The target is a SpoIIAA-like protein from Maricaulis.

Target sequence: MTVRVDLIDGGSVIEIRASGQATRREAGWATERARELSQDQAVRAILADCRDAERQNSAKLSAEIIENFVYALERPLPTAYIIPQVWDNTYQASVRNEINELPEQARFFTDRDEALSWLAVAQTA

Starting binder: MTQEEAKKVDKVLLKEERRIDKQLQNAYRSEDRSEARIARLRRALKRVRRKRKALWAAQGWVN

All structures and binding effects here come from computational prediction rather than measurement.

## Step 1: R49M

Binder R49, on helix 2, touches target E67, Y71 and E101 and hydrogen-bonds to N68. How does R49M fare?

Prediction: It ranks worse, so the start remains the incumbent. The variant cannot be placed reliably, leaving the cause uncertain.

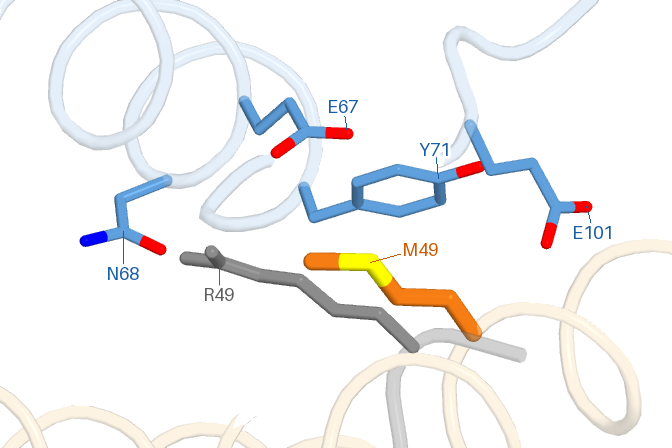
R49M, with the old side chain gray, the new one orange and target E67, N68, Y71 and E101 blue. In every panel, a dashed line is a polar contact in that particular model; only those that persist from model to model count as bonds in the text.

## Step 2: R49Y

What if R49Y puts an aromatic ring in place of that same arginine?

Prediction: The mutation is expected to hurt. The modelled complex is again too uncertain to explain why.

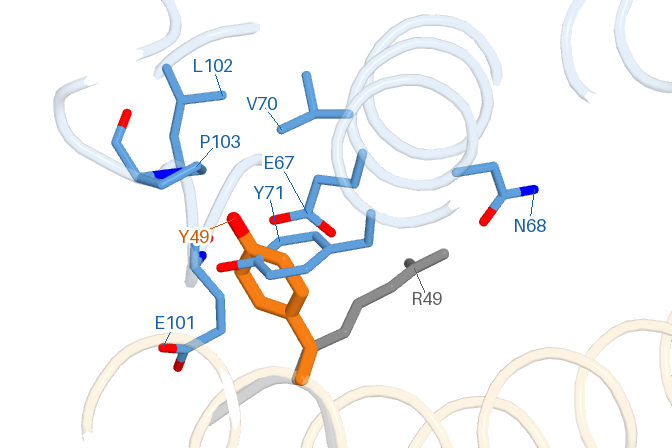
R49Y overlaid on the incumbent's pose, with target E67, N68, V70, Y71, E101, L102 and P103.

## Step 3: E17Y

Binder E17, on helix 1, rests against target Y71. What does E17Y do?

Prediction: It ranks far better and becomes the incumbent. Tyrosine hydrogen-bonds to target N68 and lies against N68, Y71 and A72. Its ring probably covers this uncharged patch better than a carboxylate can.

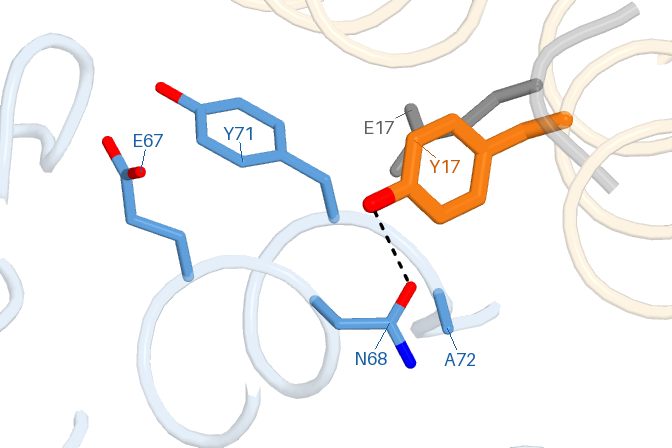
E17Y beside target E67, N68, Y71 and A72.

## Step 4: R52K

On helix 2, binder R52 touches target Y71 and hydrogen-bonds to the backbone of Y71, L73 and E74. How does R52K compare?

Prediction: It underperforms in silico. Lysine keeps the charge and the Y71 contact but loses the backbone bonds, which likely need arginine's broad array of donors.

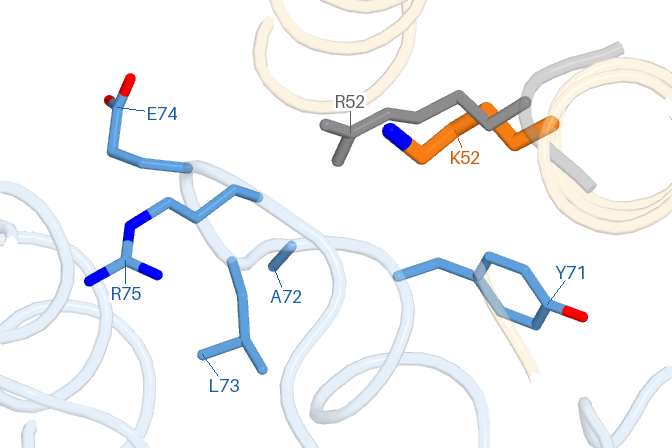
R52K with target Y71, A72, L73, E74 and R75.

## Step 5: N63S

The binder's last residue, N63, makes a backbone hydrogen bond with target Q105. What follows from N63S?

Prediction: The ranking hardly moves, and the incumbent stays. Serine only grazes target E104, suggesting that the terminal bond contributes little.

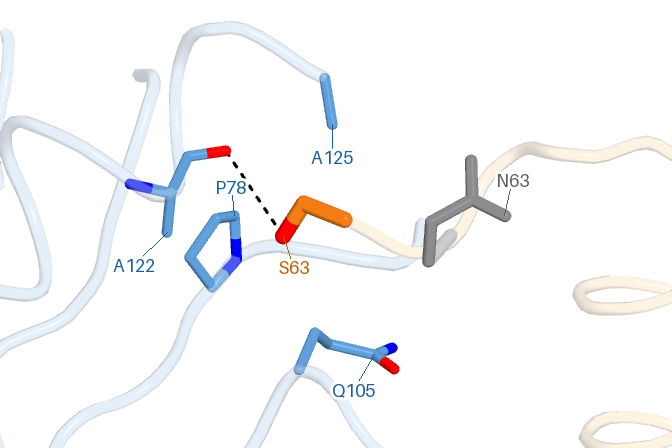
N63S with target P78, Q105, A122 and A125.

## Step 6: R49H

Binder R49 now touches target Y71 and forms a salt bridge with E67. What is the effect of R49H?

Prediction: The predicted effect is negative. Histidine touches Y71 and hydrogen-bonds to target N68, while binder Y17 loses those same interactions. The ring may be competing with Y17.

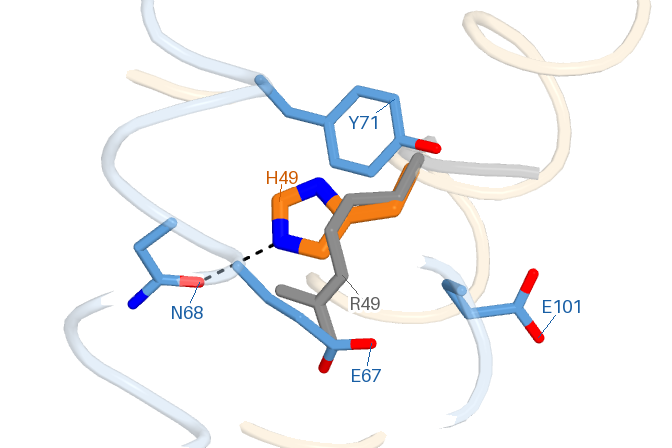
R49H among target E67, N68, Y71 and E101.

## Step 7: R50N

Binder R50, on helix 2, forms a salt bridge with target E101. How does the uncharged R50N rank?

Prediction: About level with the incumbent, which is retained. Asparagine scarcely reaches E101, so this bridge appears dispensable.

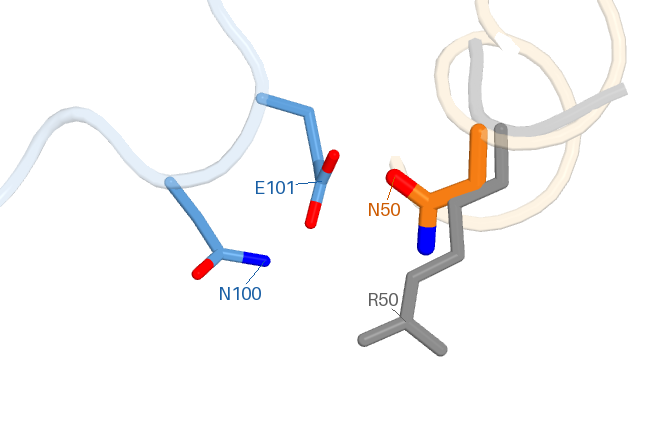
R50N near target N100 and E101.

## Step 8: R49M

With Y17 in the binder, what happens when R49M replaces the arginine contacting target E67 and Y71?

Prediction: Little change is expected, and R49 stays. Methionine lies against target E67, Y71 and E101, while binder K46 takes over the E67 salt bridge, perhaps compensating. As step 1 shows, a mutation's effect can depend on its background.

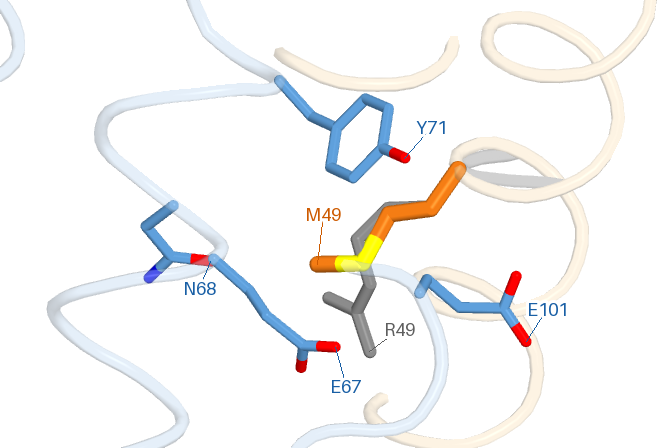
R49M with target E67, N68, Y71 and E101.

## Step 9: L14S

Binder L14, on helix 1, meets the target loop at A72, L73 and E74. Where does L14S land?

Prediction: It roughly ties and is not kept. Serine touches only E74, but binder R18 trades its salt bridge with target E32 for one with E74 and bonds to the A72 backbone, possibly offsetting the loss.

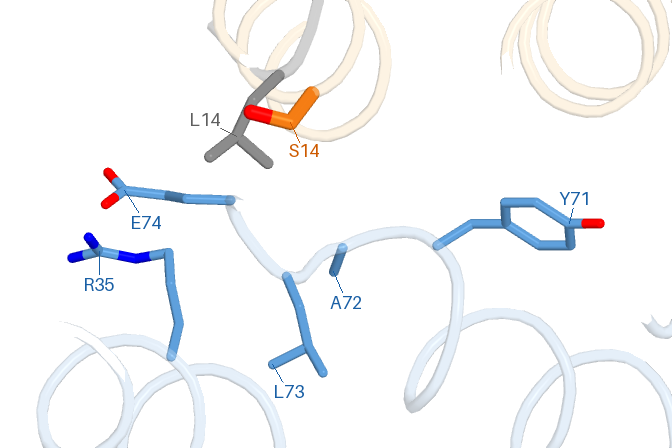
L14S with target R35, Y71, A72, L73 and E74.

## Step 10: L14V

How does L14V, a shorter hydrophobic replacement facing that same loop, compare?

Prediction: It ranks worse. Valine touches only target A72. Binder R18 again switches to target E74, but without the backbone bond seen with serine, so the lost packing may go uncompensated.

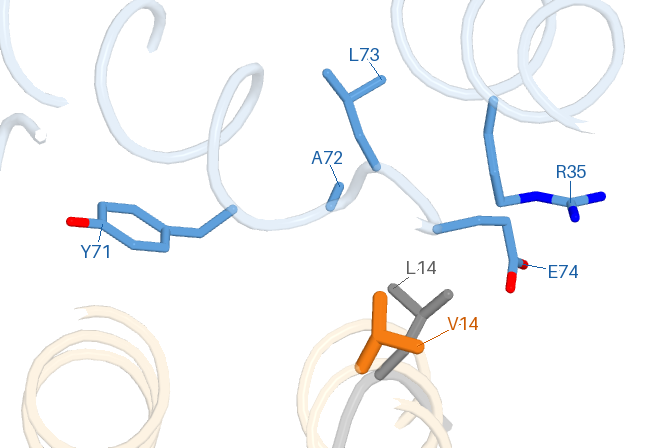
L14V with target R35, Y71, A72, L73 and E74.

## Step 11: R49K

R49K keeps a positive charge where the binder's arginine meets target E67 and Y71. What results?

Prediction: The effect is about neutral, leaving the incumbent in place. Lysine preserves the E67 bridge and Y71 contact and hydrogen-bonds to target N68, apparently filling much the same role.

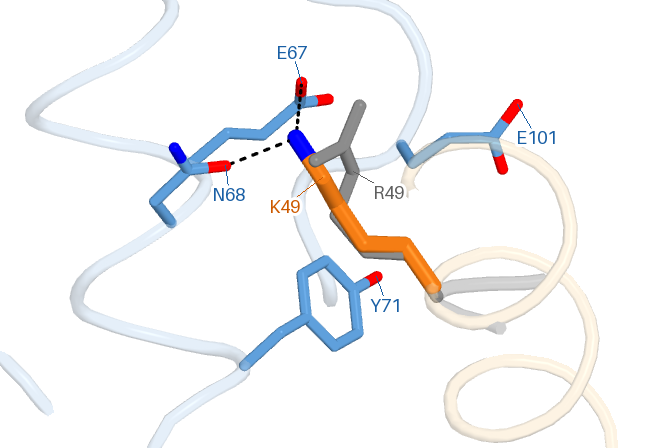
R49K beside target E67, N68, Y71 and E101.

## Step 12: K53Q

Binder K53, on helix 2, leans on target Y71. What does K53Q do?

Prediction: It is expected to reduce affinity. Glutamine hydrogen-bonds to Y71, but binder R52 loses its packing there, as does binder R50 against target E101. An amide may suit this spot less than lysine's longer hydrocarbon stem.

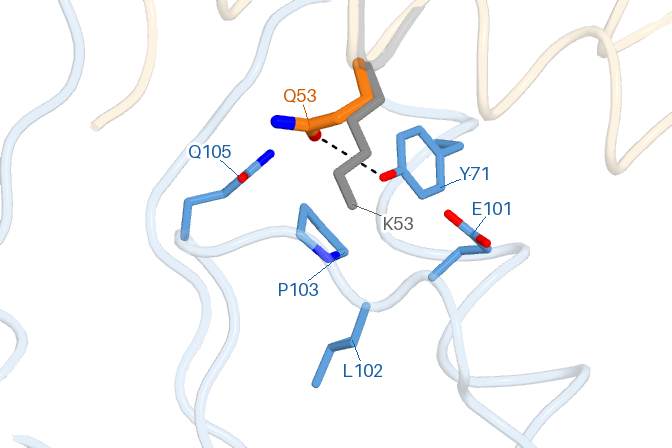
K53Q with target Y71, E101, L102, P103 and Q105.

## Step 13: R52I

Binder R52 bonds to the target backbone at Y71, L73 and E74. How does the hydrophobic R52I fare?

Prediction: It ranks far worse, with no dependable binding geometry. Isoleucine's side chain cannot donate hydrogen bonds, a plausible cause that agrees with step 4.

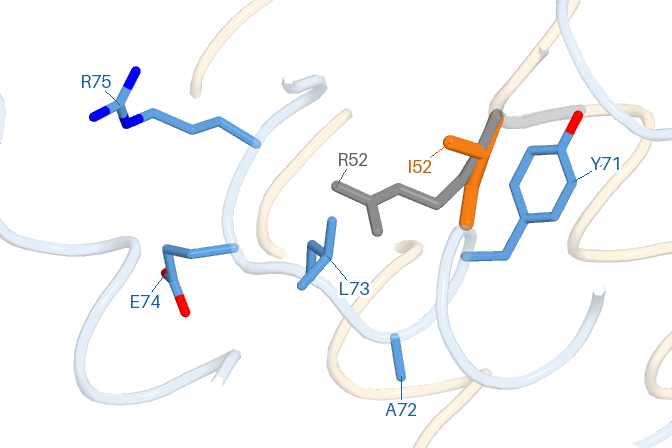
R52I overlaid on the incumbent's pose, with target Y71, A72, L73, E74 and R75.

## Step 14: R49Y

Binder R49 still contacts target E67 and Y71. What does R49Y do alongside binder Y17?

Prediction: The predicted effect is strongly negative. Tyrosine touches target Y71 and E101 and bonds to the E101 backbone, but leaves E67, and binder L14 loses target L73. Rings seem to fit position 49 poorly.

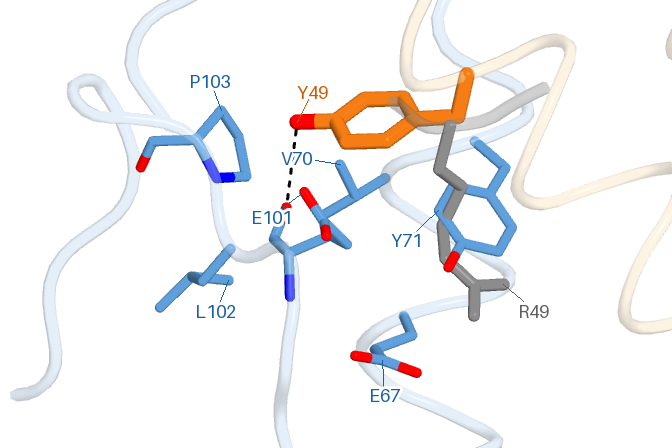
R49Y with target E67, V70, Y71, E101, L102 and P103.

## Step 15: R29D

Binder R29, on helix 1, has no consistent target contact. What comes of reversing its charge with R29D?

Prediction: It outperforms the incumbent in silico and is carried forward. Aspartate forms a salt bridge with target R25, and binder D21, L24 and Q25 engage target R24. Complementary charge probably draws this stretch toward the basic patch.

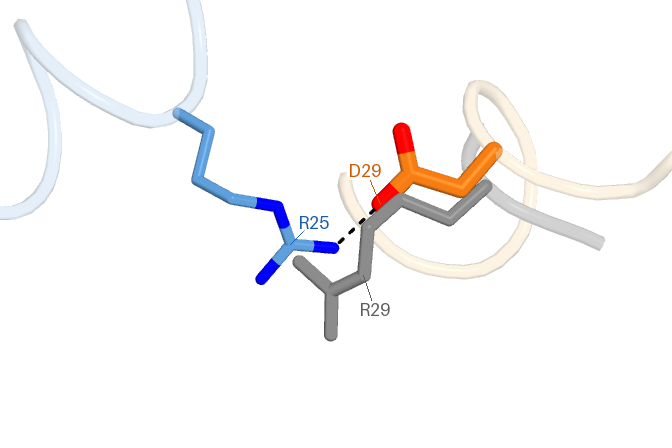
R29D with target R25.

## Step 16: K53L

Binder K53 sits against target Y71. How does K53L rank?

Prediction: It ranks better and takes over as incumbent. Leucine contacts target Y71, E101 and P103. Broader nonpolar packing likely outweighs the lost bridge between binder R50 and target E101.

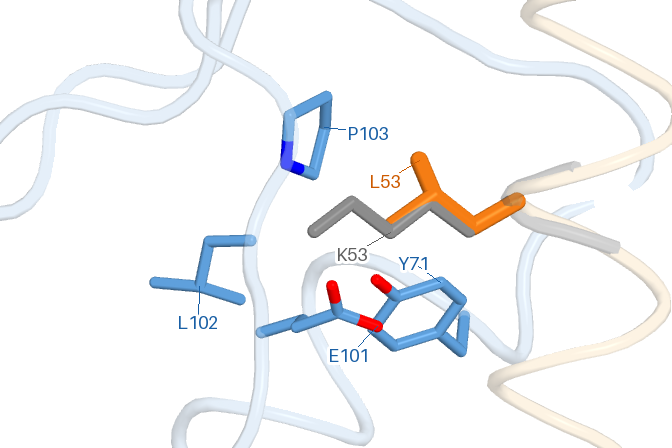
K53L among target Y71, E101, L102 and P103.

## Step 17: D21V

On helix 1, binder D21 forms a salt bridge with target R24 and hydrogen-bonds to N68. What follows from D21V?

Prediction: It is expected to hurt badly. Valine merely brushes N68, and binder L24 and Q25 also let go of target R24. The carboxylate probably holds this polar network together.

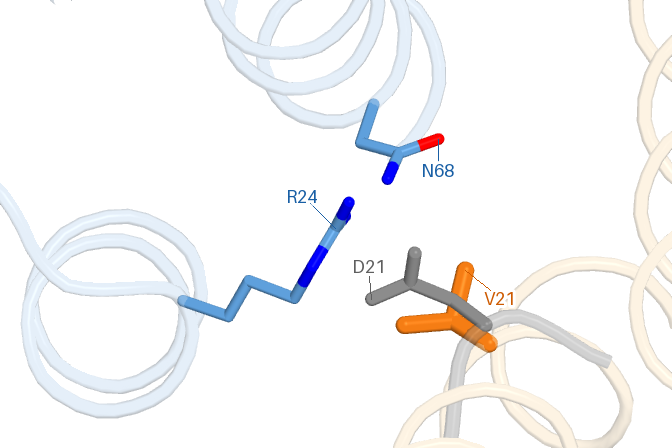
D21V with target R24 and N68.

## Step 18: R49Q

Binder R49 now bridges to target E67, touches Y71 and hydrogen-bonds to N100. How does R49Q compare?

Prediction: It ranks about the same, and the incumbent stands. Glutamine keeps the Y71 contact and hydrogen-bonds to E67 and N100. Binder K46 picks up the E67 bridge, which may make the charge at position 49 unnecessary.

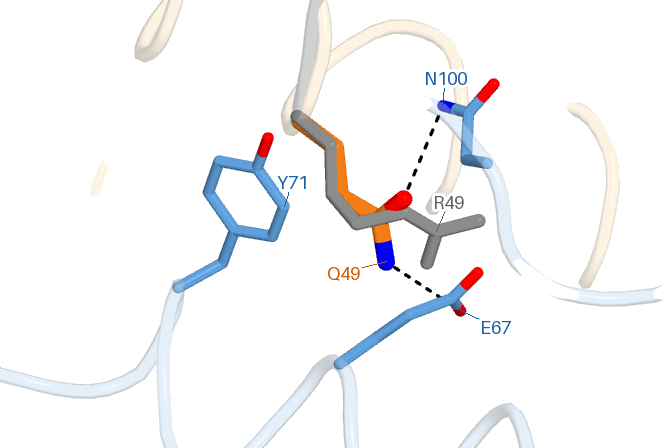
R49Q with target E67, Y71 and N100.

## What the predictions favor

The best design is E17Y/R29D/K53L, which ranks far better than the start and has a confidently predicted interface.

Final binder: MTQEEAKKVDKVLLKEYRRIDKQLQNAYDSEDRSEARIARLRRALKRVRRKRLALWAAQGWVN

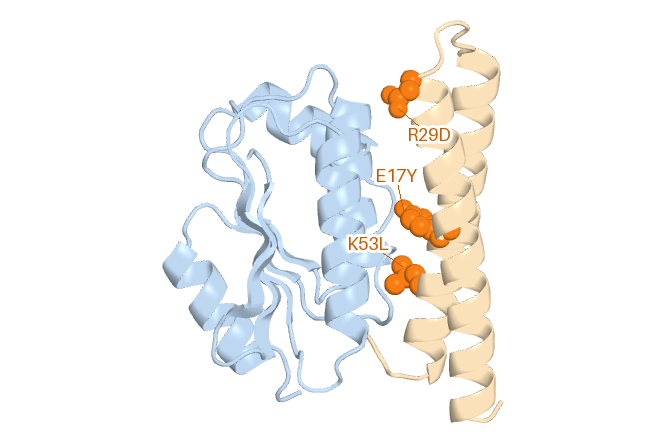
The final complex, with the target pale blue, the binder pale orange and side chains that differ from the start as orange spheres.

Around target Y71, the predictions favor tyrosine at binder position 17, arginine at 52 to bond with the target backbone, and leucine at 53 to reach target P103. Facing target R24 and R25, they favor aspartates at binder positions 21 and 29. Binder Y28 and R42 also meet target E64, and binder W56 covers target V70, Y71 and P76, though these positions are untested.

With Y17 present, binder position 49 accepts flexible side chains (R, K, M or Q). R50N, N63S and L14S each make little predicted difference. The predictions disfavor rings at binder position 49, valine at 14 or 21, glutamine at 53, and replacing R52, even with lysine.